Sequence edits to a minibinder against SoxS

SoxS is a transcriptional regulator of the superoxide response in Enterobacterales. The site addressed by this 66-residue minibinder was a mostly helical surface, with a hydrophobic patch bordered by polar and charged side chains. All structures and binding effects described here were predicted by computation, and none was measured.

Target sequence: MSHQQIVQTLIEWIDEHIDQPLNIDVVARKSGYSKWYLQRMFRQVMHQTLGDYIRQRRLSMAAVELRTTQRPIFDIAMDLGYVSQQTFSRVFRREFDRTPSDYRHQISA

Starting binder sequence: QLSPEQEAILFKADLFIARKNLRRDGFSEEEVYAILKEMAVDEGPVAAKRFDATLRELDEEEAASQ

Modelled complex:
């Protein structure tokens, strides 16, 4: 099985479980690959670390929730597996260049 | 199961992040466009059809943030 096929399979599994605690240790245990081998494959195929991919997927899902619901930002953060709203807000701002609150109200506020 | 509106927002968020990453890595704007277009085509016909409009929305939002 090629690295591309392995990584594609991992991405599908990650997307199905994105609302749960995920890190390299969890993915390694599920896949049966070592952490080192997973990171190597992910860098070769995706040009980013596995952790960066998980973070990006969670932030994209959060963007949908922010624009299409009135759910409290705290609840969005917890449902996506963040340990706190503060952590979520910092990471979201770094990626989208605005806070979750600003993102929610950007054009329609 | 996402609604069509939610699918469009998700696609736009993913595209924003991918473009930011490619620019950070030093790709030219022509290369960025080509890579993002291929990603949209690979995702499927709905994504491929919405690509140019979505990219235009991102450009408009970037300009408005000045």
């Amino acid at each position: 099985m090629s690295h591309q096929q392995i990584v594609q399979t991992l991405i599908e599994w990650i997307d199905e479980h994105i609302d749960q605690p995920l890190n390299i240790d969890v993915v390694a245990r599920k896949s049966g690959y070592s952490k080192w081998y997973l990171q190597r494959m992910f860098r070769q195929v995706m040009h980013q670390t596995l952790g960066d991919y998980i973070r990006q997927r969670r932030l994209s899902m959060a963007a949908v929730e922010l624009r299409t619901t009135q759910r409290p930002i705290f609840d969005i953060a917890m449902d996506l597996g963040y340990v706190s709203q503060q952590t979520f807000s910092r990471v979201f701002r770094r990626e989208f260049d605005r806070t979750p609150s600003d993102y929610r109200h950007q054009i329609s506020a | 199961q996402l609604s069509p509106e939610q699918e469009a927002i998700l696609f736009k968020a993913d595209l924003f992040i991918a473009r930011k990453n490619l620019r950070r890595d030093g790709f030219s704007e022509e290369e960025v466009y080509a890579i993002l277009k291929e990603m949209a085509v690979d995702e499927g016909p709905v994504a491929a059809k919405r690509f140019d409009a979505t990219l235009r929305e991102l450009d408009e939002e970037e300009a408005a943030s000045q």

The starting design engaged SoxS through helix 1 and served as the first running best. Each step edited the running best and was compared with it.

Step 1 made the edit A13T in helix 1, where the alanine lay against target S60 and F96. Predicted binding was weaker, and the variant could not be placed reliably on SoxS. The branched, polar threonine may have fitted poorly where a single methyl group had met the aromatic ring.

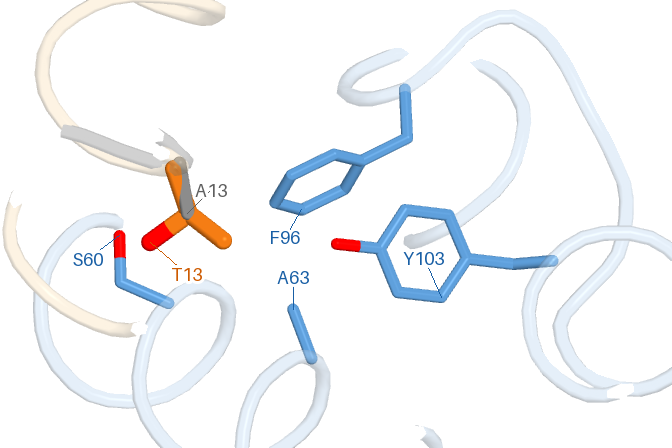
Binder edit A13T, with the old side chain in gray, the new one in orange, and target S60, A63, F96 and Y103 in blue. Each close-up shows one of several predicted models, with close polar atoms joined by dashes; the discussion ignores those that don't recur across predictions.

Step 2 introduced N21S farther along helix 1, at an asparagine that only grazed target Q56. Predicted binding was essentially unchanged, and the edit was not kept. Serine grazed Q56 too, suggesting that one marginal contact had replaced another. Binder K20 lost its hydrogen bond to the backbone of target E95 without evident net cost.

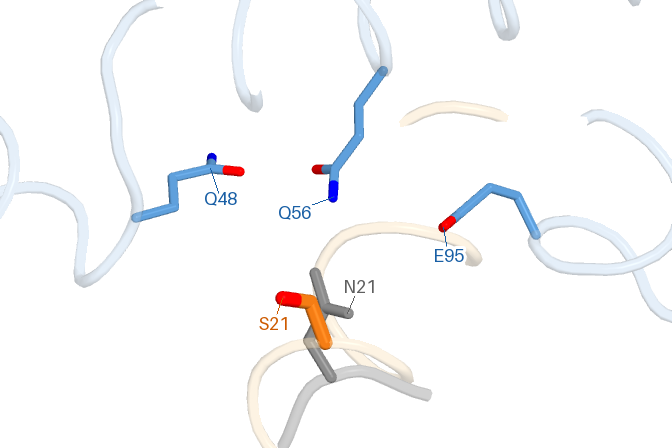
Binder edit N21S near target Q48, Q56 and E95.

Step 3 combined I17T and E61S. The helix 1 isoleucine rested against target Q56 and F96, while the helix 3 glutamate brushed target Q106 and I107. The pair was expected to reduce affinity, and no dependable bound arrangement emerged. Loss of nonpolar surface beside F96 was a plausible cause, although the two edits were not separated.

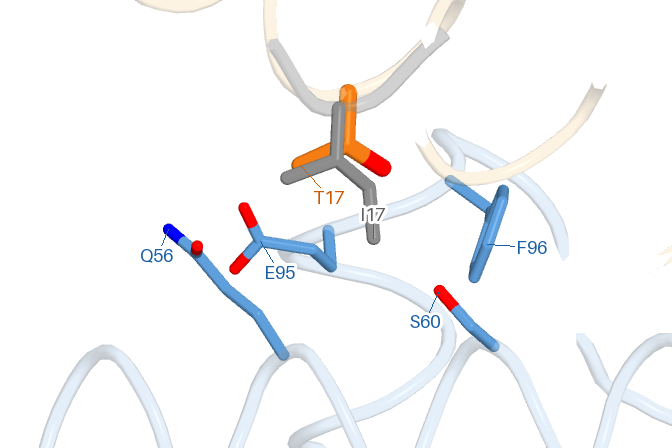
Binder edit I17T, overlaid on the earlier pose, with target Q56, S60, E95 and F96.

In step 4, L10I altered a helix 1 leucine that contacted target S60, M61 and V64. The variant was predicted to bind more weakly, and its position on the target was uncertain. Isoleucine has the same size as leucine but branches nearer the backbone, so shape was probably the difficulty.

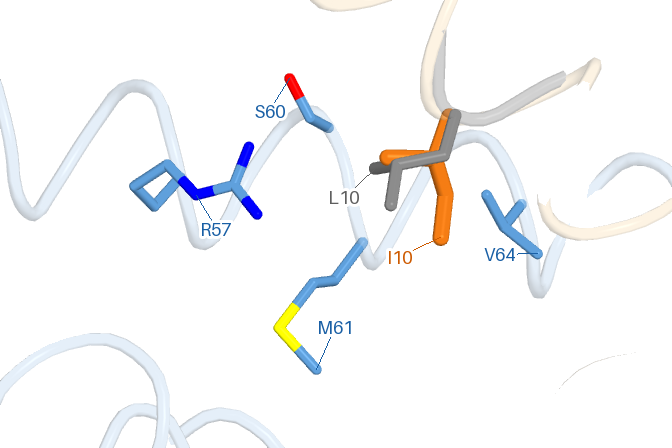
Binder edit L10I, overlaid on the earlier pose, with target R57, S60, M61 and V64.

Step 5 tested A13S at the alanine facing target S60 and F96. This edit was expected to hurt, and it yielded no trustworthy model of the complex. Because serine is only a little larger than alanine, bulk alone seemed an unlikely explanation. Both serine and threonine may have brought a hydroxyl into a snug spot better suited to a nonpolar group.

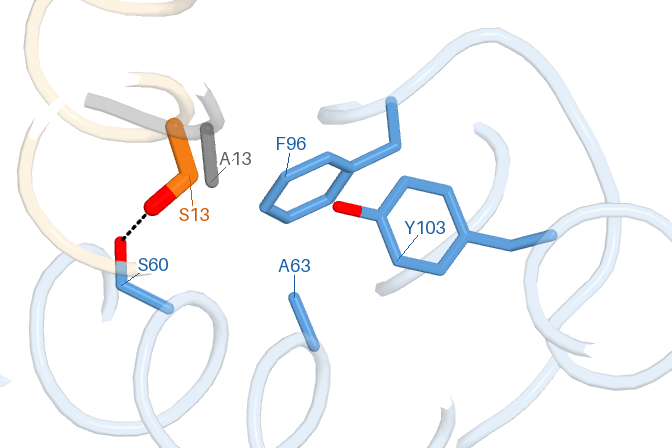
Binder edit A13S among target S60, A63, F96 and Y103.

Step 6 placed Q6M near the beginning of helix 1, where glutamine lay across target V64 and T68. Predicted binding was weaker, with no well-defined docking position. A polar tip may have suited this edge of the patch better than methionine did, but there were no reliable new contacts to support that reading.

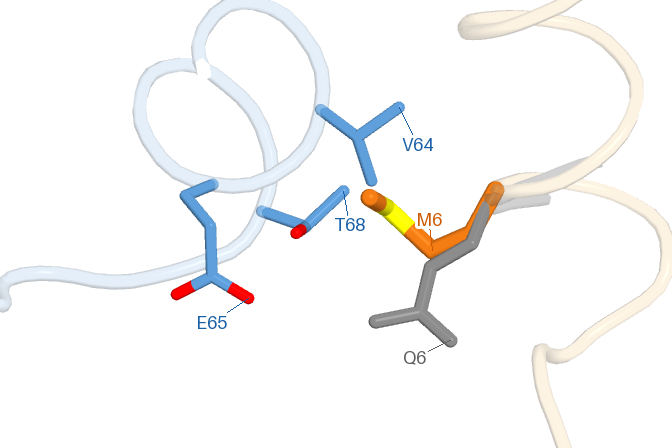
Binder edit Q6M, overlaid on the earlier pose, with target V64, E65 and T68.

In step 7, I17D replaced the isoleucine that met target Q56 and F96. The edit was expected to reduce affinity, and the binding mode was left unresolved. Aspartate probably removed hydrophobic contact while putting a charge beside the ring, where shedding water would be costly. The starting design remained the running best.

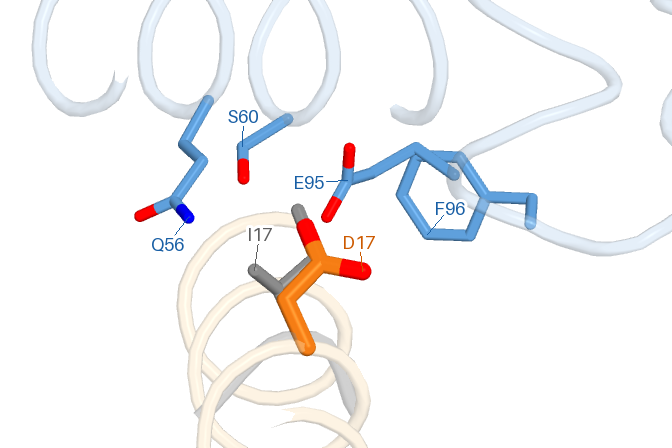
Binder edit I17D, overlaid on the earlier pose, with target Q56, S60, E95 and F96.

Step 8 made D25E at the far end of helix 1, where aspartate had no persistent contact with SoxS. The variant was predicted to bind much more tightly and became the running best. The glutamate made only a glancing contact with target H47, too little to explain so large a gain. Its longer reach or greater preference for helices may have contributed.

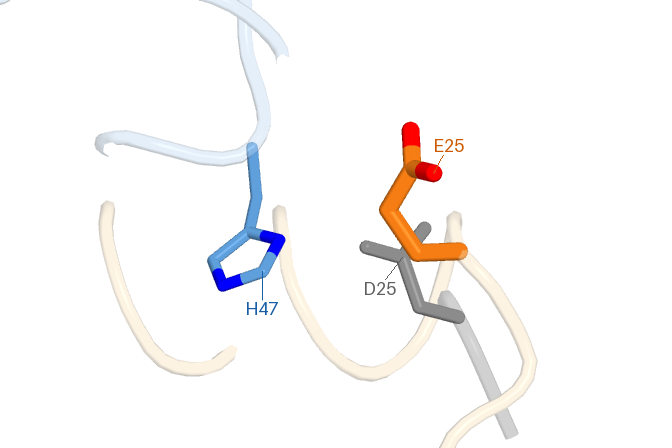
Binder edit D25E beside target H47.

Step 9 paired F16V with K20Y in helix 1. The phenylalanine leaned on target F96, while the lysine formed hydrogen bonds to the backbone of target R94 and E95 and a salt bridge with target D97. Predicted binding was far weaker, and the binder had no credible placement. Valine would shrink the contact with F96, and tyrosine could not supply the positive charge, so either edit or both could have been responsible.

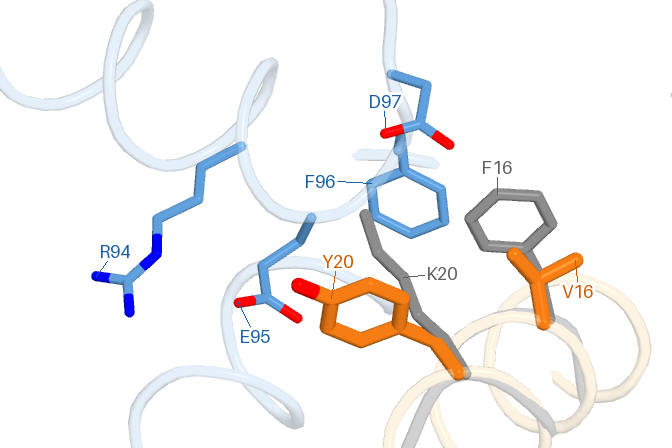
Binder edits K20Y and F16V, overlaid on the earlier pose, with target R94, E95, F96 and D97.

Step 10 introduced L10Y at a leucine that, in the running best, touched target S60 and V64. Expected affinity stayed about the same, and leucine was retained. Tyrosine lay against target R57, S60, M61 and V64 and hydrogen-bonded to R57. Binder Q6 also gained a hydrogen bond to target T68, and binder D14 gained packing and a hydrogen bond with target Q56. The cost of stripping water from polar groups may have offset these additions. Together with L10I, this suggested that the position tolerated bulk better than branching next to the backbone.

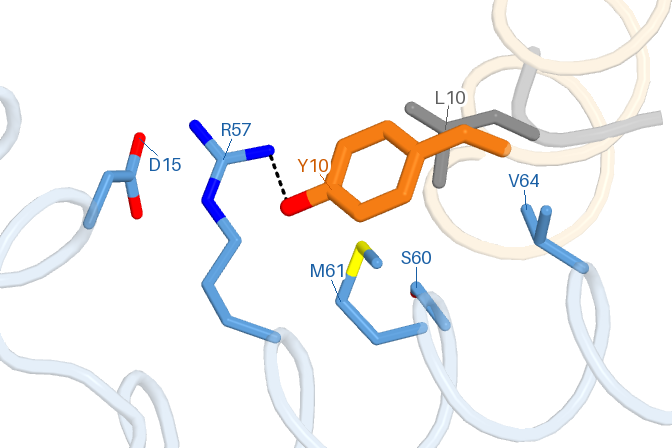
Binder edit L10Y with target D15, R57, S60, M61 and V64.

Step 11 combined K20R and E25L. The lysine linked the backbone of target R94 and E95 with the side chain of target D97, and the glutamate lightly touched target H47. Together the edits were expected to reduce affinity sharply, and no reliable complex was obtained. Arginine kept the charge, but its broad, flat end may not have fitted where lysine did. Leucine may also have undone the benefit of E25, and the two effects could not be told apart.

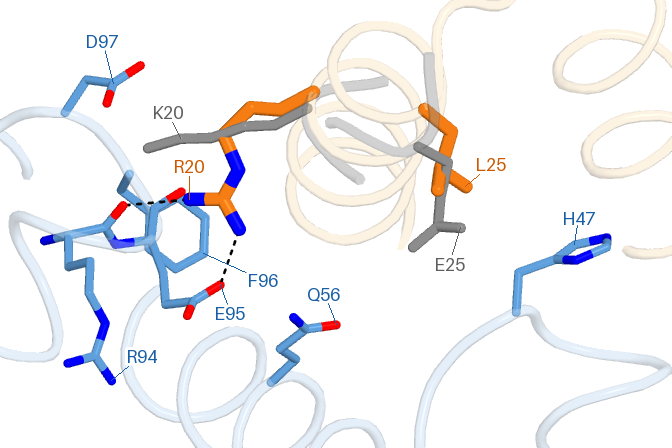
Binder edits K20R and E25L with target H47, Q56, R94, E95, F96 and D97.

In step 12, N21D changed an asparagine that by then formed a hydrogen bond with target Q56. The variant was predicted to bind far more weakly and could not be positioned with confidence. Asparagine and the previously tolerated serine are both neutral and can donate a hydrogen bond. Aspartate offers neither property, which may explain the difference, although serine had been tested in an earlier design.

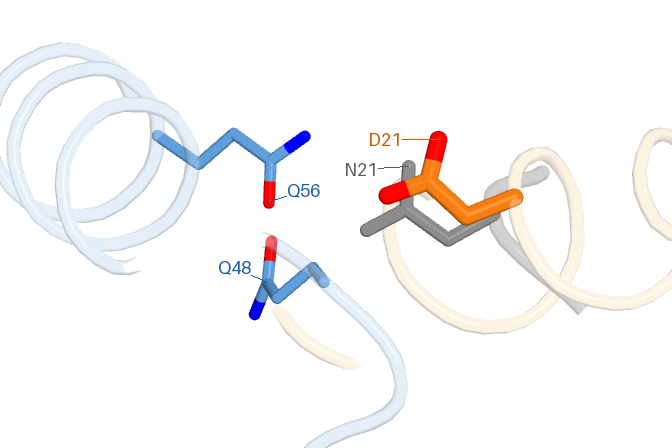
Binder edit N21D, overlaid on the earlier pose, with target Q48 and Q56.

Step 13 made I35M in helix 2, at an isoleucine with no lasting target contact. The edit was expected to enhance affinity and was carried forward. Methionine just reached target H47, while binder F16 gained contact with target D97 and binder K20 lost its hydrogen bond to the backbone of target E95. The flexible side chain may have let the binder settle differently, but these small shifts gave no clear explanation.

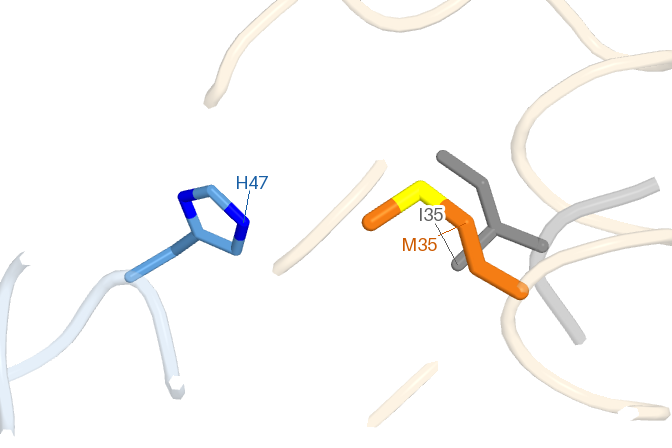
Binder edit I35M beside target H47.

Step 14 joined I9V with E43A. The helix 1 isoleucine sat against target V64 and R67, whereas the helix 2 glutamate had no consistent partner on SoxS. Predicted binding was stronger, and both edits entered the running best. Valine kept the same partners, and alanine likewise made no sustained contact. Binder E5 came to rest on target T68, binder K20 regained its bond to the backbone of target E95, and binder F16 lost contact with target D97. The smaller valine may have eased the approach of helix 1, or alanine may have stabilized helix 2, but neither edit was tested alone.

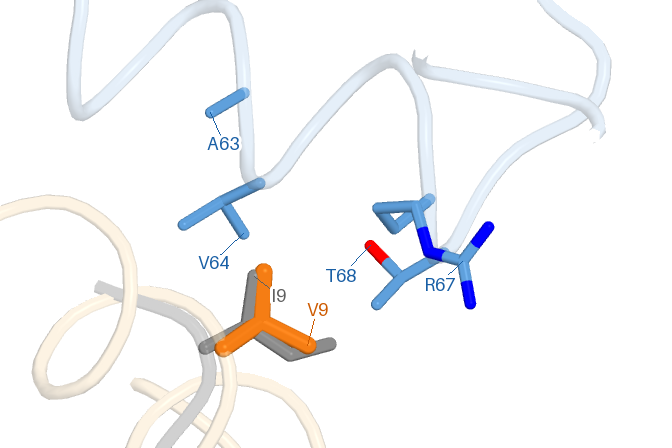
Binder edit I9V among target A63, V64, R67 and T68.

Step 15 tested V9L at the valine now resting on target V64 and R67. The edit was expected to hurt, so valine stayed. Leucine only skimmed target V64, R67 and T68, and binder E5 lost its contact with T68, although binder L10 gained one with target M61. The longer side chain probably fitted this surface less well and may have held that end of the helix away.

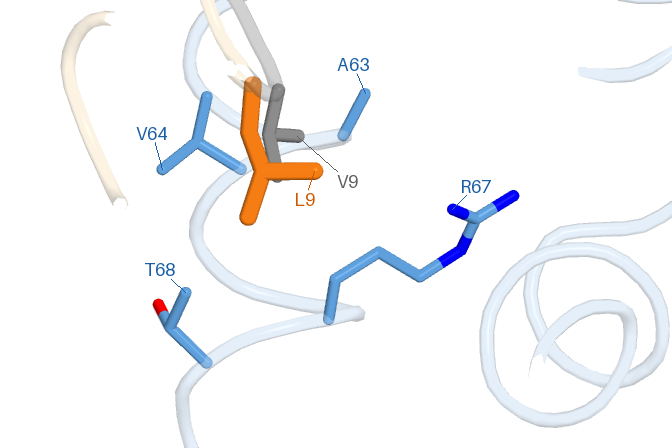
Binder edit V9L among target A63, V64, R67 and T68.

In step 16, I17V shortened the isoleucine that lay against target Q56, E95 and F96. Predicted binding was much weaker, and the edit was discarded. Valine touched the same residues, so the contacts did not explain the size of the loss. As with threonine and aspartate, less nonpolar volume may have left the space beside F96 poorly filled.

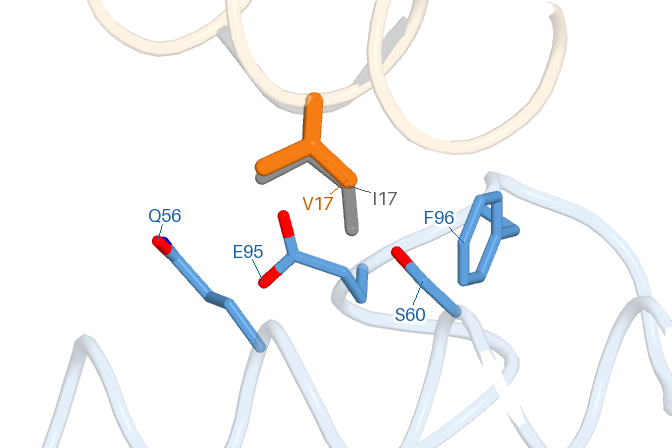
Binder edit I17V with target Q56, S60, E95 and F96.

The best design overall came from step 14 and carried I9V, D25E, I35M and E43A. It was predicted to bind far more tightly than the starting design, and its interface was modelled with confidence.

Final binder sequence: QLSPEQEAVLFKADLFIARKNLRREGFSEEEVYAMLKEMAVDAGPVAAKRFDATLRELDEEEAASQ

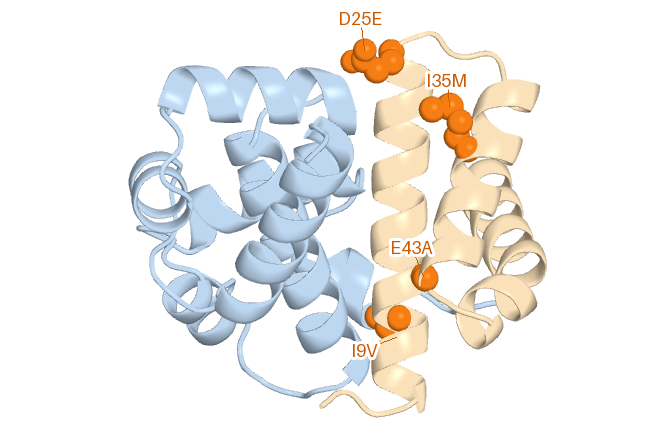
The final complex, with SoxS in pale blue, the binder in pale orange, and side chains that differ from the start as orange spheres.

Overall, the predictions favored a helix that presented closely fitting nonpolar side chains to target S60, V64 and F96. On the binder, this meant alanine at position 13, isoleucine at 17, leucine or tyrosine at 10, and valine rather than leucine at 9. Binder F16 also lay against target F96, though it was never edited alone. Around this core, the favored design used binder K20 to engage target D97 and the backbone of R94 and E95, and the neutral binder N21 to hydrogen-bond with target Q56. Binder D14, which was not varied, formed a salt bridge with target R57 and a hydrogen bond with target S60. At the margins, binder E5 and Q6 met target T68, and binder E60 met target A109.

The predictions also favored glutamate at binder position 25 and methionine at 35, despite their faint contact with target H47. They disfavored hydroxyl-bearing residues at 13, smaller or polar residues at 17, isoleucine at 10, methionine at 6, aspartate at 21, and both pairs of edits that replaced K20. In the core, even conservative swaps could weaken predicted binding, and extra contacts did not necessarily strengthen it.